Engineer: The target is holo-[acyl-carrier-protein] synthase from Betaproteobacteria, and the binder is a 93-residue minibinder.

Target sequence: MIFGIGTDAIEIARIEAAVTRHGERFIARILGPRERAVHARRAAQSRTRGTMYLATRFAGKEAIAKAIGLGMNAPMHWHAAEIVNTDSGKPEVVADSGLGAFLAERGLRLHVSVSDSETLALAYAVAEAV

Starting binder: SDDEEFEQAIVDLAESVEDESLEEQIDILGEKADEAYKNSDGSPESIDQLLIKVYAIDKVLDDNEDLFSPALKMKAYKARNKQSKHWMKLVFS

Predicted complex (target, then binder):
């Protein structure tokens, strides 16, 4: 049963501008520890790959927030959910203890898909009632 | 460095309220964040002032996690999230 769905899109240029103006402080506010490690590797390959990674996670967390019906309200926040790829490249959501308890109490499982183009990062999230 | 000063400002702010009750610590930090938001001129420096207050709320939560009642913890999360939204508005304005 679908509890909720969420979508979000963000212009990569807006993420780029935020990174240019605020640097690591912006990145660290959006990305959790697992994501920051991946971001560092992507950014070492190129600035563009780092920015695209950040943009997809930004959009992904907004989409998750919408799918669970909270928006960016507690227990949801930027570090509450990390979007981490499996070996296959499939993104999965790792929830912190607060969001994890919220999901467990409601029997919810999260699914997320992210995509990007030269100009846009897109995300789609499903909260599945199990 | 700027990063060391930034981190020290967070620590100093959290310490400046540590003698208050946990509820009052959250209230004071939220008020300071509200003022930083209102007073921002949009510069990175002024936006960082708000971010310091957001991180100070996080620090109080993290340092005292076992002392927060469920109700007070929810109040603190709401304050942190409110101010994170303010910060995001400034970053993208």
């Amino acid at each position: 049963m679908i509890f909720g769905i969420g979508t979000d899109a963000i212009e990569i240029a807006r993420i780029e501008a935020a990174v240019t103006r605020h640097g690591e402080r912006f990145i660290a506010r959006i990305l959790g520890p697992r994501e920051r490690a991946v971001h560092a590797r992507r950014a070492a390959q190129s600035r563009t790959r780092g920015t695209m990674y950040l943009a997809t996670r930004f959009a992904g967390k907004e989409a998750i927030a919408k799918a669970i019906g909270l928006g960016m309200n507690a227990p949801m926040h930027w570090h509450a959910a990390e979007i981490v790829n499996t070996d296959s490249g499939k993104p999965e959501v790792v929830a912190d203890s607060g969001l994890g308890a919220f999901l467990a109490e409601r029997g919810l499982r999260l699914h997320v898909s992210v995509s990007d183009s030269e100009t846009l990062a897109l995300a789609y999230a499903v909260a599945e009632a199990v | 460095s700027d990063d060391e000063e930034f981190e020290q400002a967070i620590v100093d702010l959290a310490e400046s309220v540590e003698d208050e009750s946990l509820e009052e610590q959250i209230d004071i930090l939220g008020e300071k964040a509200d003022e930083a938001y209102k007073n921002s001129d949009g510069s990175p420096e002024s936006i960082d002032q708000l971010l310091i207050k957001v991180y100070a709320i996080d620090k109080v939560l993290d340092d005292n996690e076992d002392l927060f009642s469920p109700a007070l913890k929810m109040k603190a999360y709401k304050a942190r999230n409110k101010q994170s939204k303010h910060w995001m508005k400034l970053v993208f304005s």

Where is the site?

Analyst: It spans a helical face of the target, including Arg21, His22, Arg25, Phe26, Arg29 and Phe58, and a loop from Met72 to Trp78. Every structure here, and every gain, loss or tie, is computed rather than measured. Each step tests one swap against the template, the best design so far.

Engineer: Does P44I make the binder stickier?

Analyst: Yes, it is predicted to be stickier. In the binder's third helix, Pro44 rests against the target's Arg21 and His22, while Ile44 keeps only Arg21, so the contacts don't explain the gain. P44I enters the template.

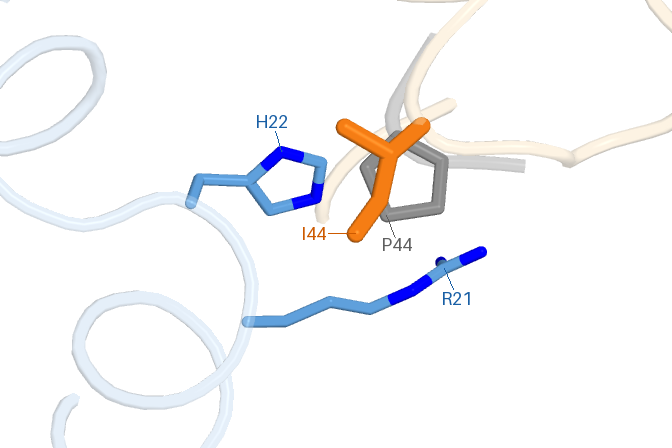
P44I beside target Arg21 and His22, with the old side chain gray, the new one orange and target residues blue. These views use one predicted model apiece and draw its polar contacts as dashes; the text follows the consensus of the predictions, so the two can differ.

Engineer: Is I47Q an upgrade?

Analyst: No, a large predicted downgrade. Like isoleucine at this third-helix position, glutamine lies against the target's His22, and it adds a hydrogen bond. But contacts shift elsewhere, and binder Asn81 and Ser84 lose hydrogen bonds to target Met72 and Arg29. The new bond may not repay the cost of burying a polar group.

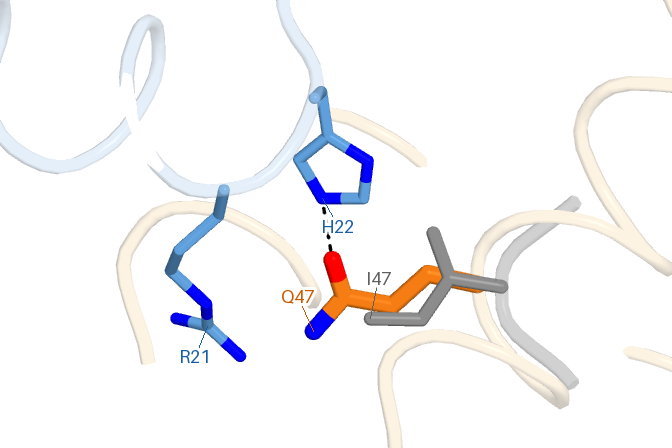
I47Q with target Arg21 and His22.

Engineer: Should the F6Q variant bind worse than the template?

Analyst: Yes, it is expected to bind far worse. Phe6, in the binder's first helix, lies against the target's Arg25, which glutamine only grazes. Binder Asp3 also loses its salt bridge to that arginine, suggesting that the ring helps hold it in place.

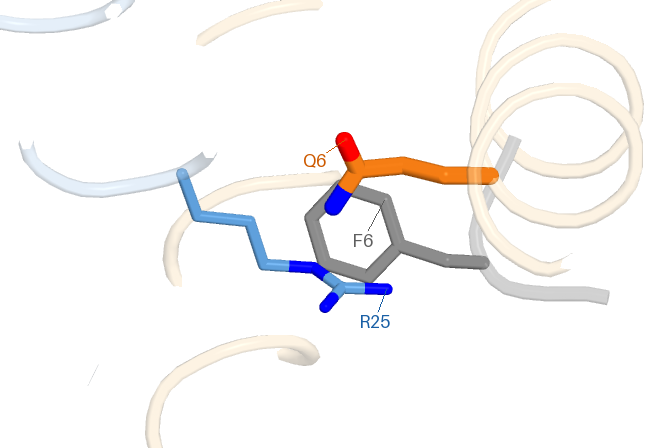
F6Q with target Arg25.

Engineer: What happens to affinity with Y55F?

Analyst: Predicted affinity falls. Without the hydroxyl, this third-helix ring still meets the target's Arg29 and also reaches Ala28, but binder Ser84 loses its hydrogen bond to Arg29. Tyrosine may better support the polar arrangement around that charge.

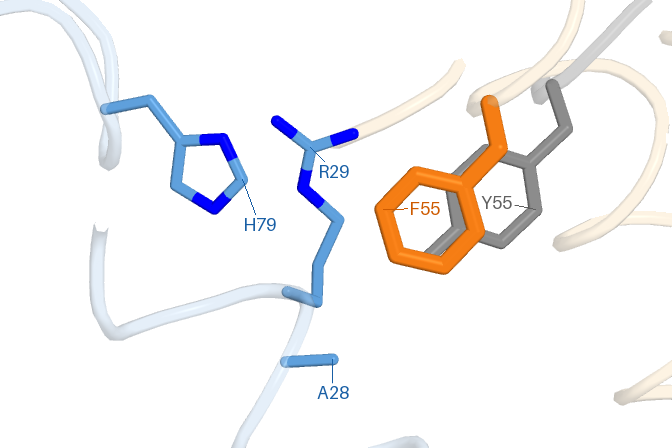
Y55F with target Ala28, Arg29 and His79.

Engineer: Would F6I strengthen the grip?

Analyst: No, the modelled grip weakens greatly. Isoleucine keeps the contact with target Arg25, though binder Leu51 loses target Arg29 and binder Asn81 loses its bond to target Met72, as with glutamine. Being hydrophobic seems insufficient: a flat aromatic face probably suits the arginine best.

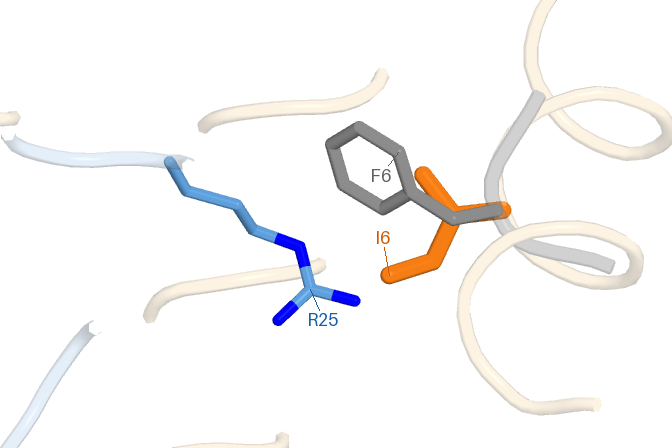
F6I with target Arg25.

Engineer: Does S84D make it stickier?

Analyst: Yes, stickier in the prediction. In the binder's fourth helix, serine's hydrogen bond to target Arg29 becomes a salt bridge. Binder Arg80 now sits near that same positive charge, but the new pairing apparently outweighs any repulsion. S84D joins P44I in the template.

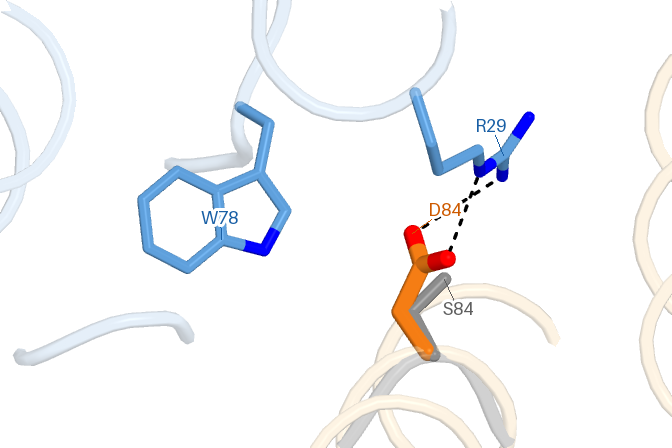
S84D with target Arg29 and Trp78.

Engineer: Is N81Y an upgrade?

Analyst: No, a computed downgrade. Asn81, in the binder's fourth helix, hydrogen-bonds to the backbone of target Met72 and Met76. Tyrosine merely leans on the target's Met72 and Asn73, and binder Lys85 loses its contacts with both. A small amide likely fits this loop better than a bulky ring.

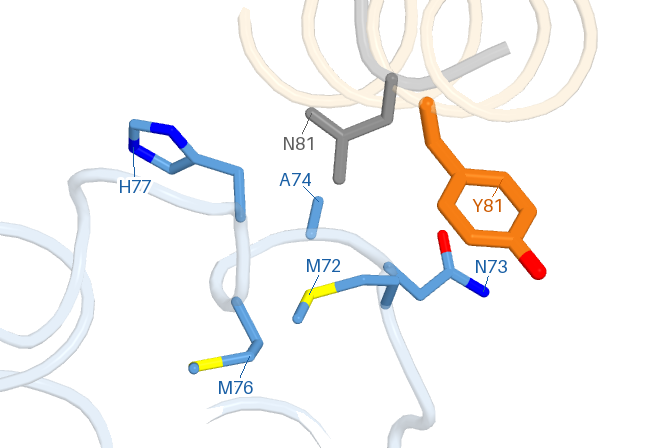
N81Y with target Met72, Asn73, Ala74, Met76 and His77.

Engineer: Should we expect W87Y to bind worse?

Analyst: No, the prediction is about level with the template. Both rings, on the fourth helix, cover the target's Phe26 and Arg29, so the smaller aromatic seems sufficient despite minor shifts nearby. The template keeps tryptophan.

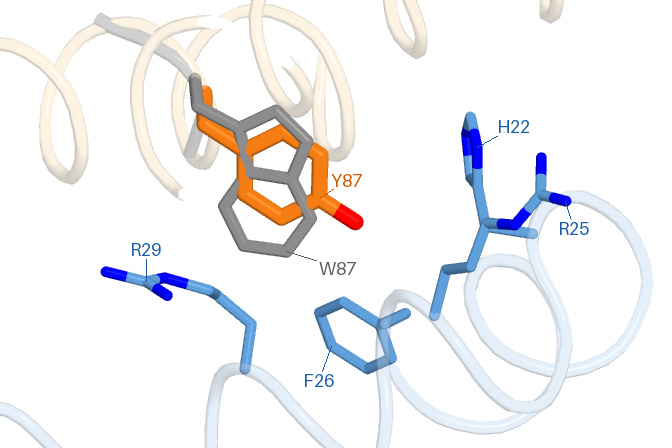
W87Y with target His22, Arg25, Phe26 and Arg29.

Engineer: How does affinity respond to I44Y?

Analyst: Computed affinity falls. Tyrosine touches the target's Arg21 just as isoleucine does, and binder Asn81 and Asp84 even gain contacts with target His77. The contacts give no clear reason for the drop.

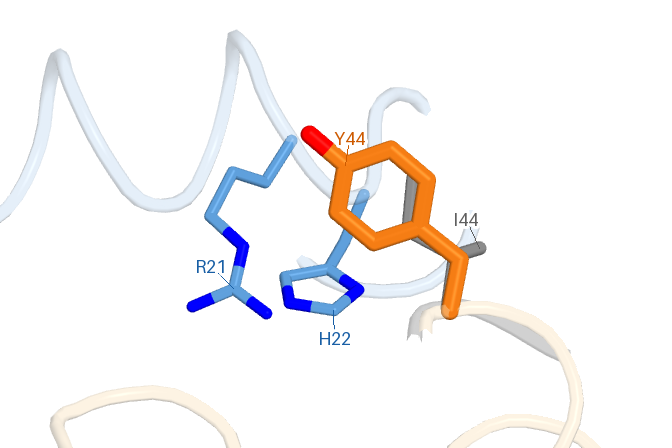
I44Y with target Arg21 and His22.

Engineer: Would F68M tighten the grip?

Analyst: No, predicted binding stays roughly where it was. The position lies in a binder loop where neither side chain makes lasting contact with the target, which probably explains the indifference. Phenylalanine stays.

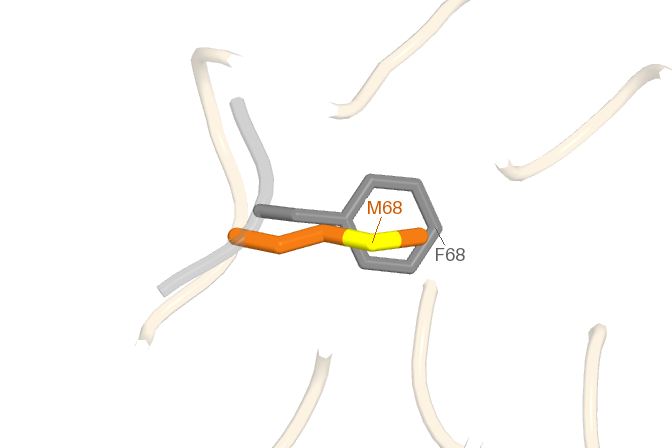
F68M, with no target residue close enough to be drawn.

Engineer: Does D84E make the binder stickier?

Analyst: No, it is modelled as about equally sticky. Glutamate preserves the salt bridge to the target's Arg29, and its longer chain also touches target Trp78. Charge seems to matter more than reach, and the template retains aspartate.

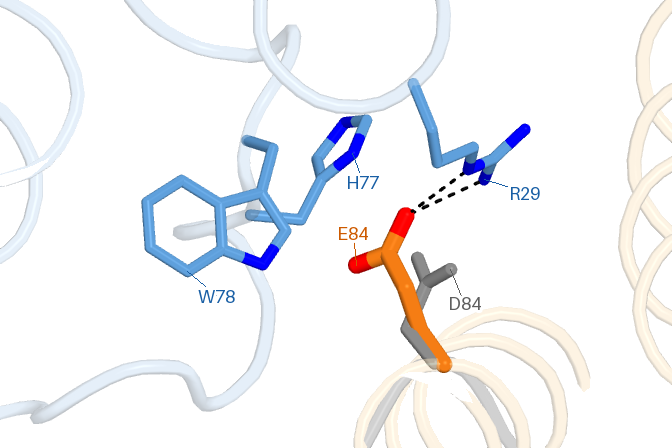
D84E with target Arg29, His77 and Trp78.

Engineer: Is Y77W an upgrade?

Analyst: Yes, a predicted upgrade. Tyr77, in the binder's fourth helix, only brushes the target's Ala74, whereas tryptophan settles against the target's Pro75 and Gly98. Its broader ring plausibly buries surface that tyrosine leaves open. The template now carries Y77W as well.

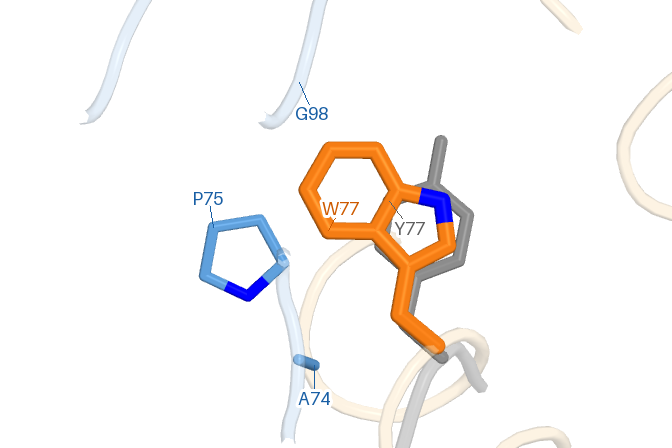
Y77W with target Ala74, Pro75 and Gly98.

Engineer: Should the F92M variant bind worse?

Analyst: No, it is expected to bind about the same. Near the binder's C-terminus, Phe92 nestles among the target's Arg14, Ala18, Phe26 and Phe58. Methionine keeps Arg14 and Phe26 and adds a backbone hydrogen bond to Arg14, while binder Met88 also reaches that Phe26. These gains may offset the losses, and Phe92 stays.

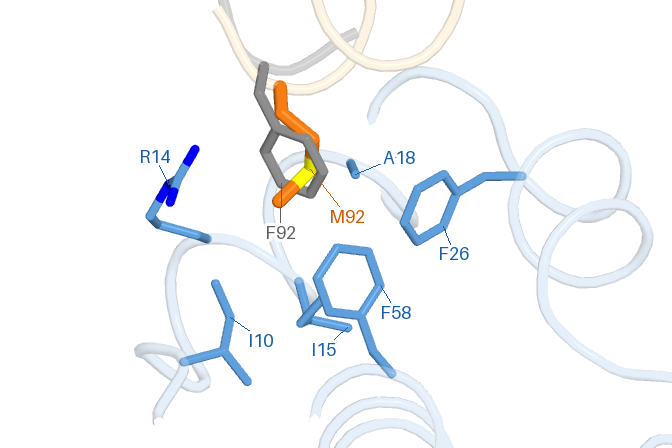
F92M with target Ile10, Arg14, Ile15, Ala18, Phe26 and Phe58.

Engineer: What does D84Y do to affinity?

Analyst: Predicted affinity falls sharply. Tyrosine rests against the target's Arg29 but cannot form the salt bridge, and binder Leu51 loses touch with that arginine too. Alongside serine, aspartate and glutamate, this suggests that the position favors negative charge and handles a bulky ring poorly.

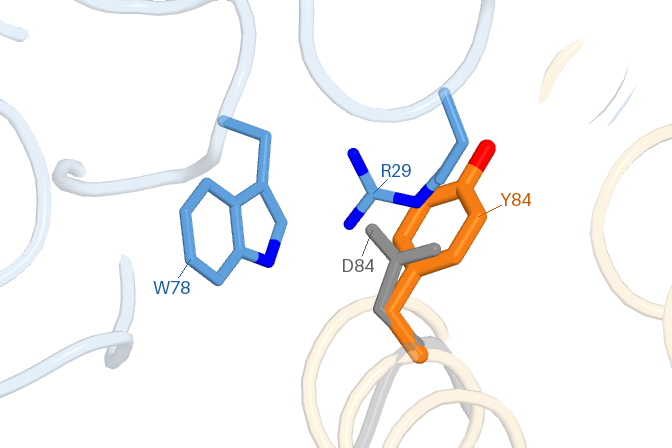
D84Y with target Arg29 and Trp78.

Engineer: Would L51I strengthen the grip?

Analyst: No, it weakens the modelled grip. In the template, third-helix Leu51 spans the target's Arg25 and Arg29, while isoleucine meets only Arg29. The two are isomers, so branching closer to the backbone probably costs the second contact.

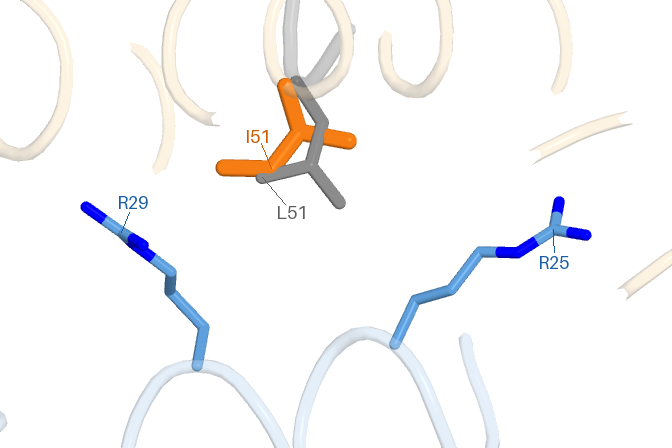
L51I with target Arg25 and Arg29.

Engineer: Is the binder stickier with K85R?

Analyst: No, about equally sticky by prediction. Both fourth-helix side chains hydrogen-bond to the target's Asn73, and arginine trades lysine's packing against target Met72 for a bond to its backbone. Either long donor appears to serve, and lysine remains.

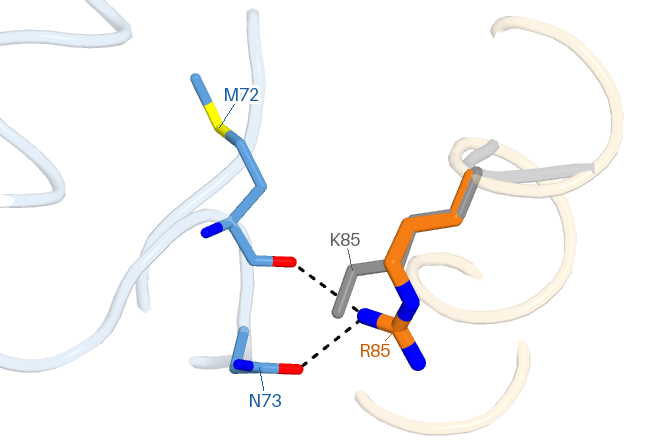
K85R with target Met72 and Asn73.

Engineer: Is M74L an upgrade?

Analyst: No, more of a predicted sidegrade. The binder's fourth-helix Met74 touches the target's Ala74. Leucine hardly reaches that alanine, but binder Trp77 picks up the contact, perhaps compensating. Methionine stays.

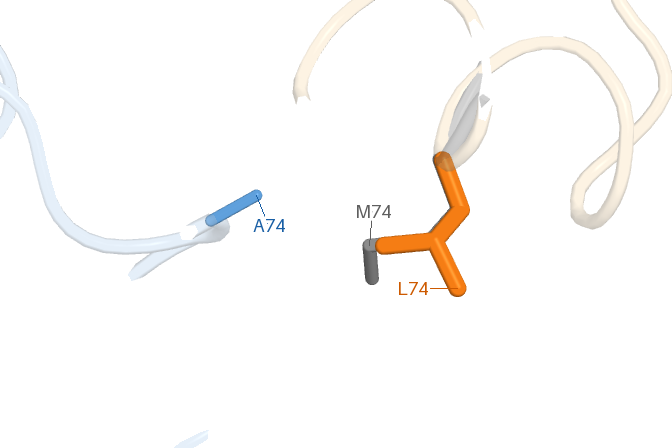
M74L with target Ala74.

Engineer: Which design comes out best overall?

Analyst: The one carrying P44I, S84D and Y77W. It is predicted to bind far better than the start, with a confidently modelled interface.

Final binder: SDDEEFEQAIVDLAESVEDESLEEQIDILGEKADEAYKNSDGSIESIDQLLIKVYAIDKVLDDNEDLFSPALKMKAWKARNKQDKHWMKLVFS

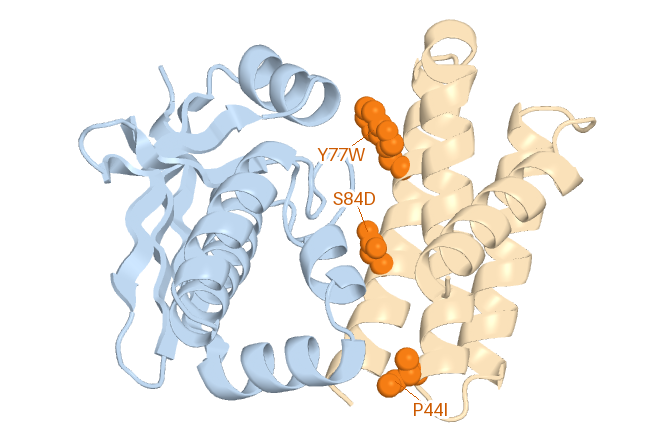
The final complex, with the target pale blue, the binder pale orange and side chains that differ from the start as orange spheres.

Engineer: So what does this target want from a binder?

Analyst: The predictions favor surrounding the target's Arg25 and Arg29 with both acids and well-fitted packing. The binder's Asp2, Asp3 and Asp48 pair with the first arginine, and its Asp58 and an acid at 84 with the second. Packing comes from the binder's Phe6, Leu51 and Tyr55, with isoleucines at 44 and 47 beside the target's Arg21 and His22.

The hydrophobic patch around target Phe26 and Phe58 is covered by binder residues 87, 88, 91 and 92, with tryptophan or tyrosine accepted at 87 and phenylalanine or methionine at 92. Along the target's loop, the models favor binder Trp77 for coverage, Asn81 for backbone hydrogen bonds, and lysine or arginine at 85.

They disfavor removing the ring at binder position 6 or the hydroxyl at 55, and placing glutamine at 47, isoleucine at 51, or tyrosine at 44, 81 or 84.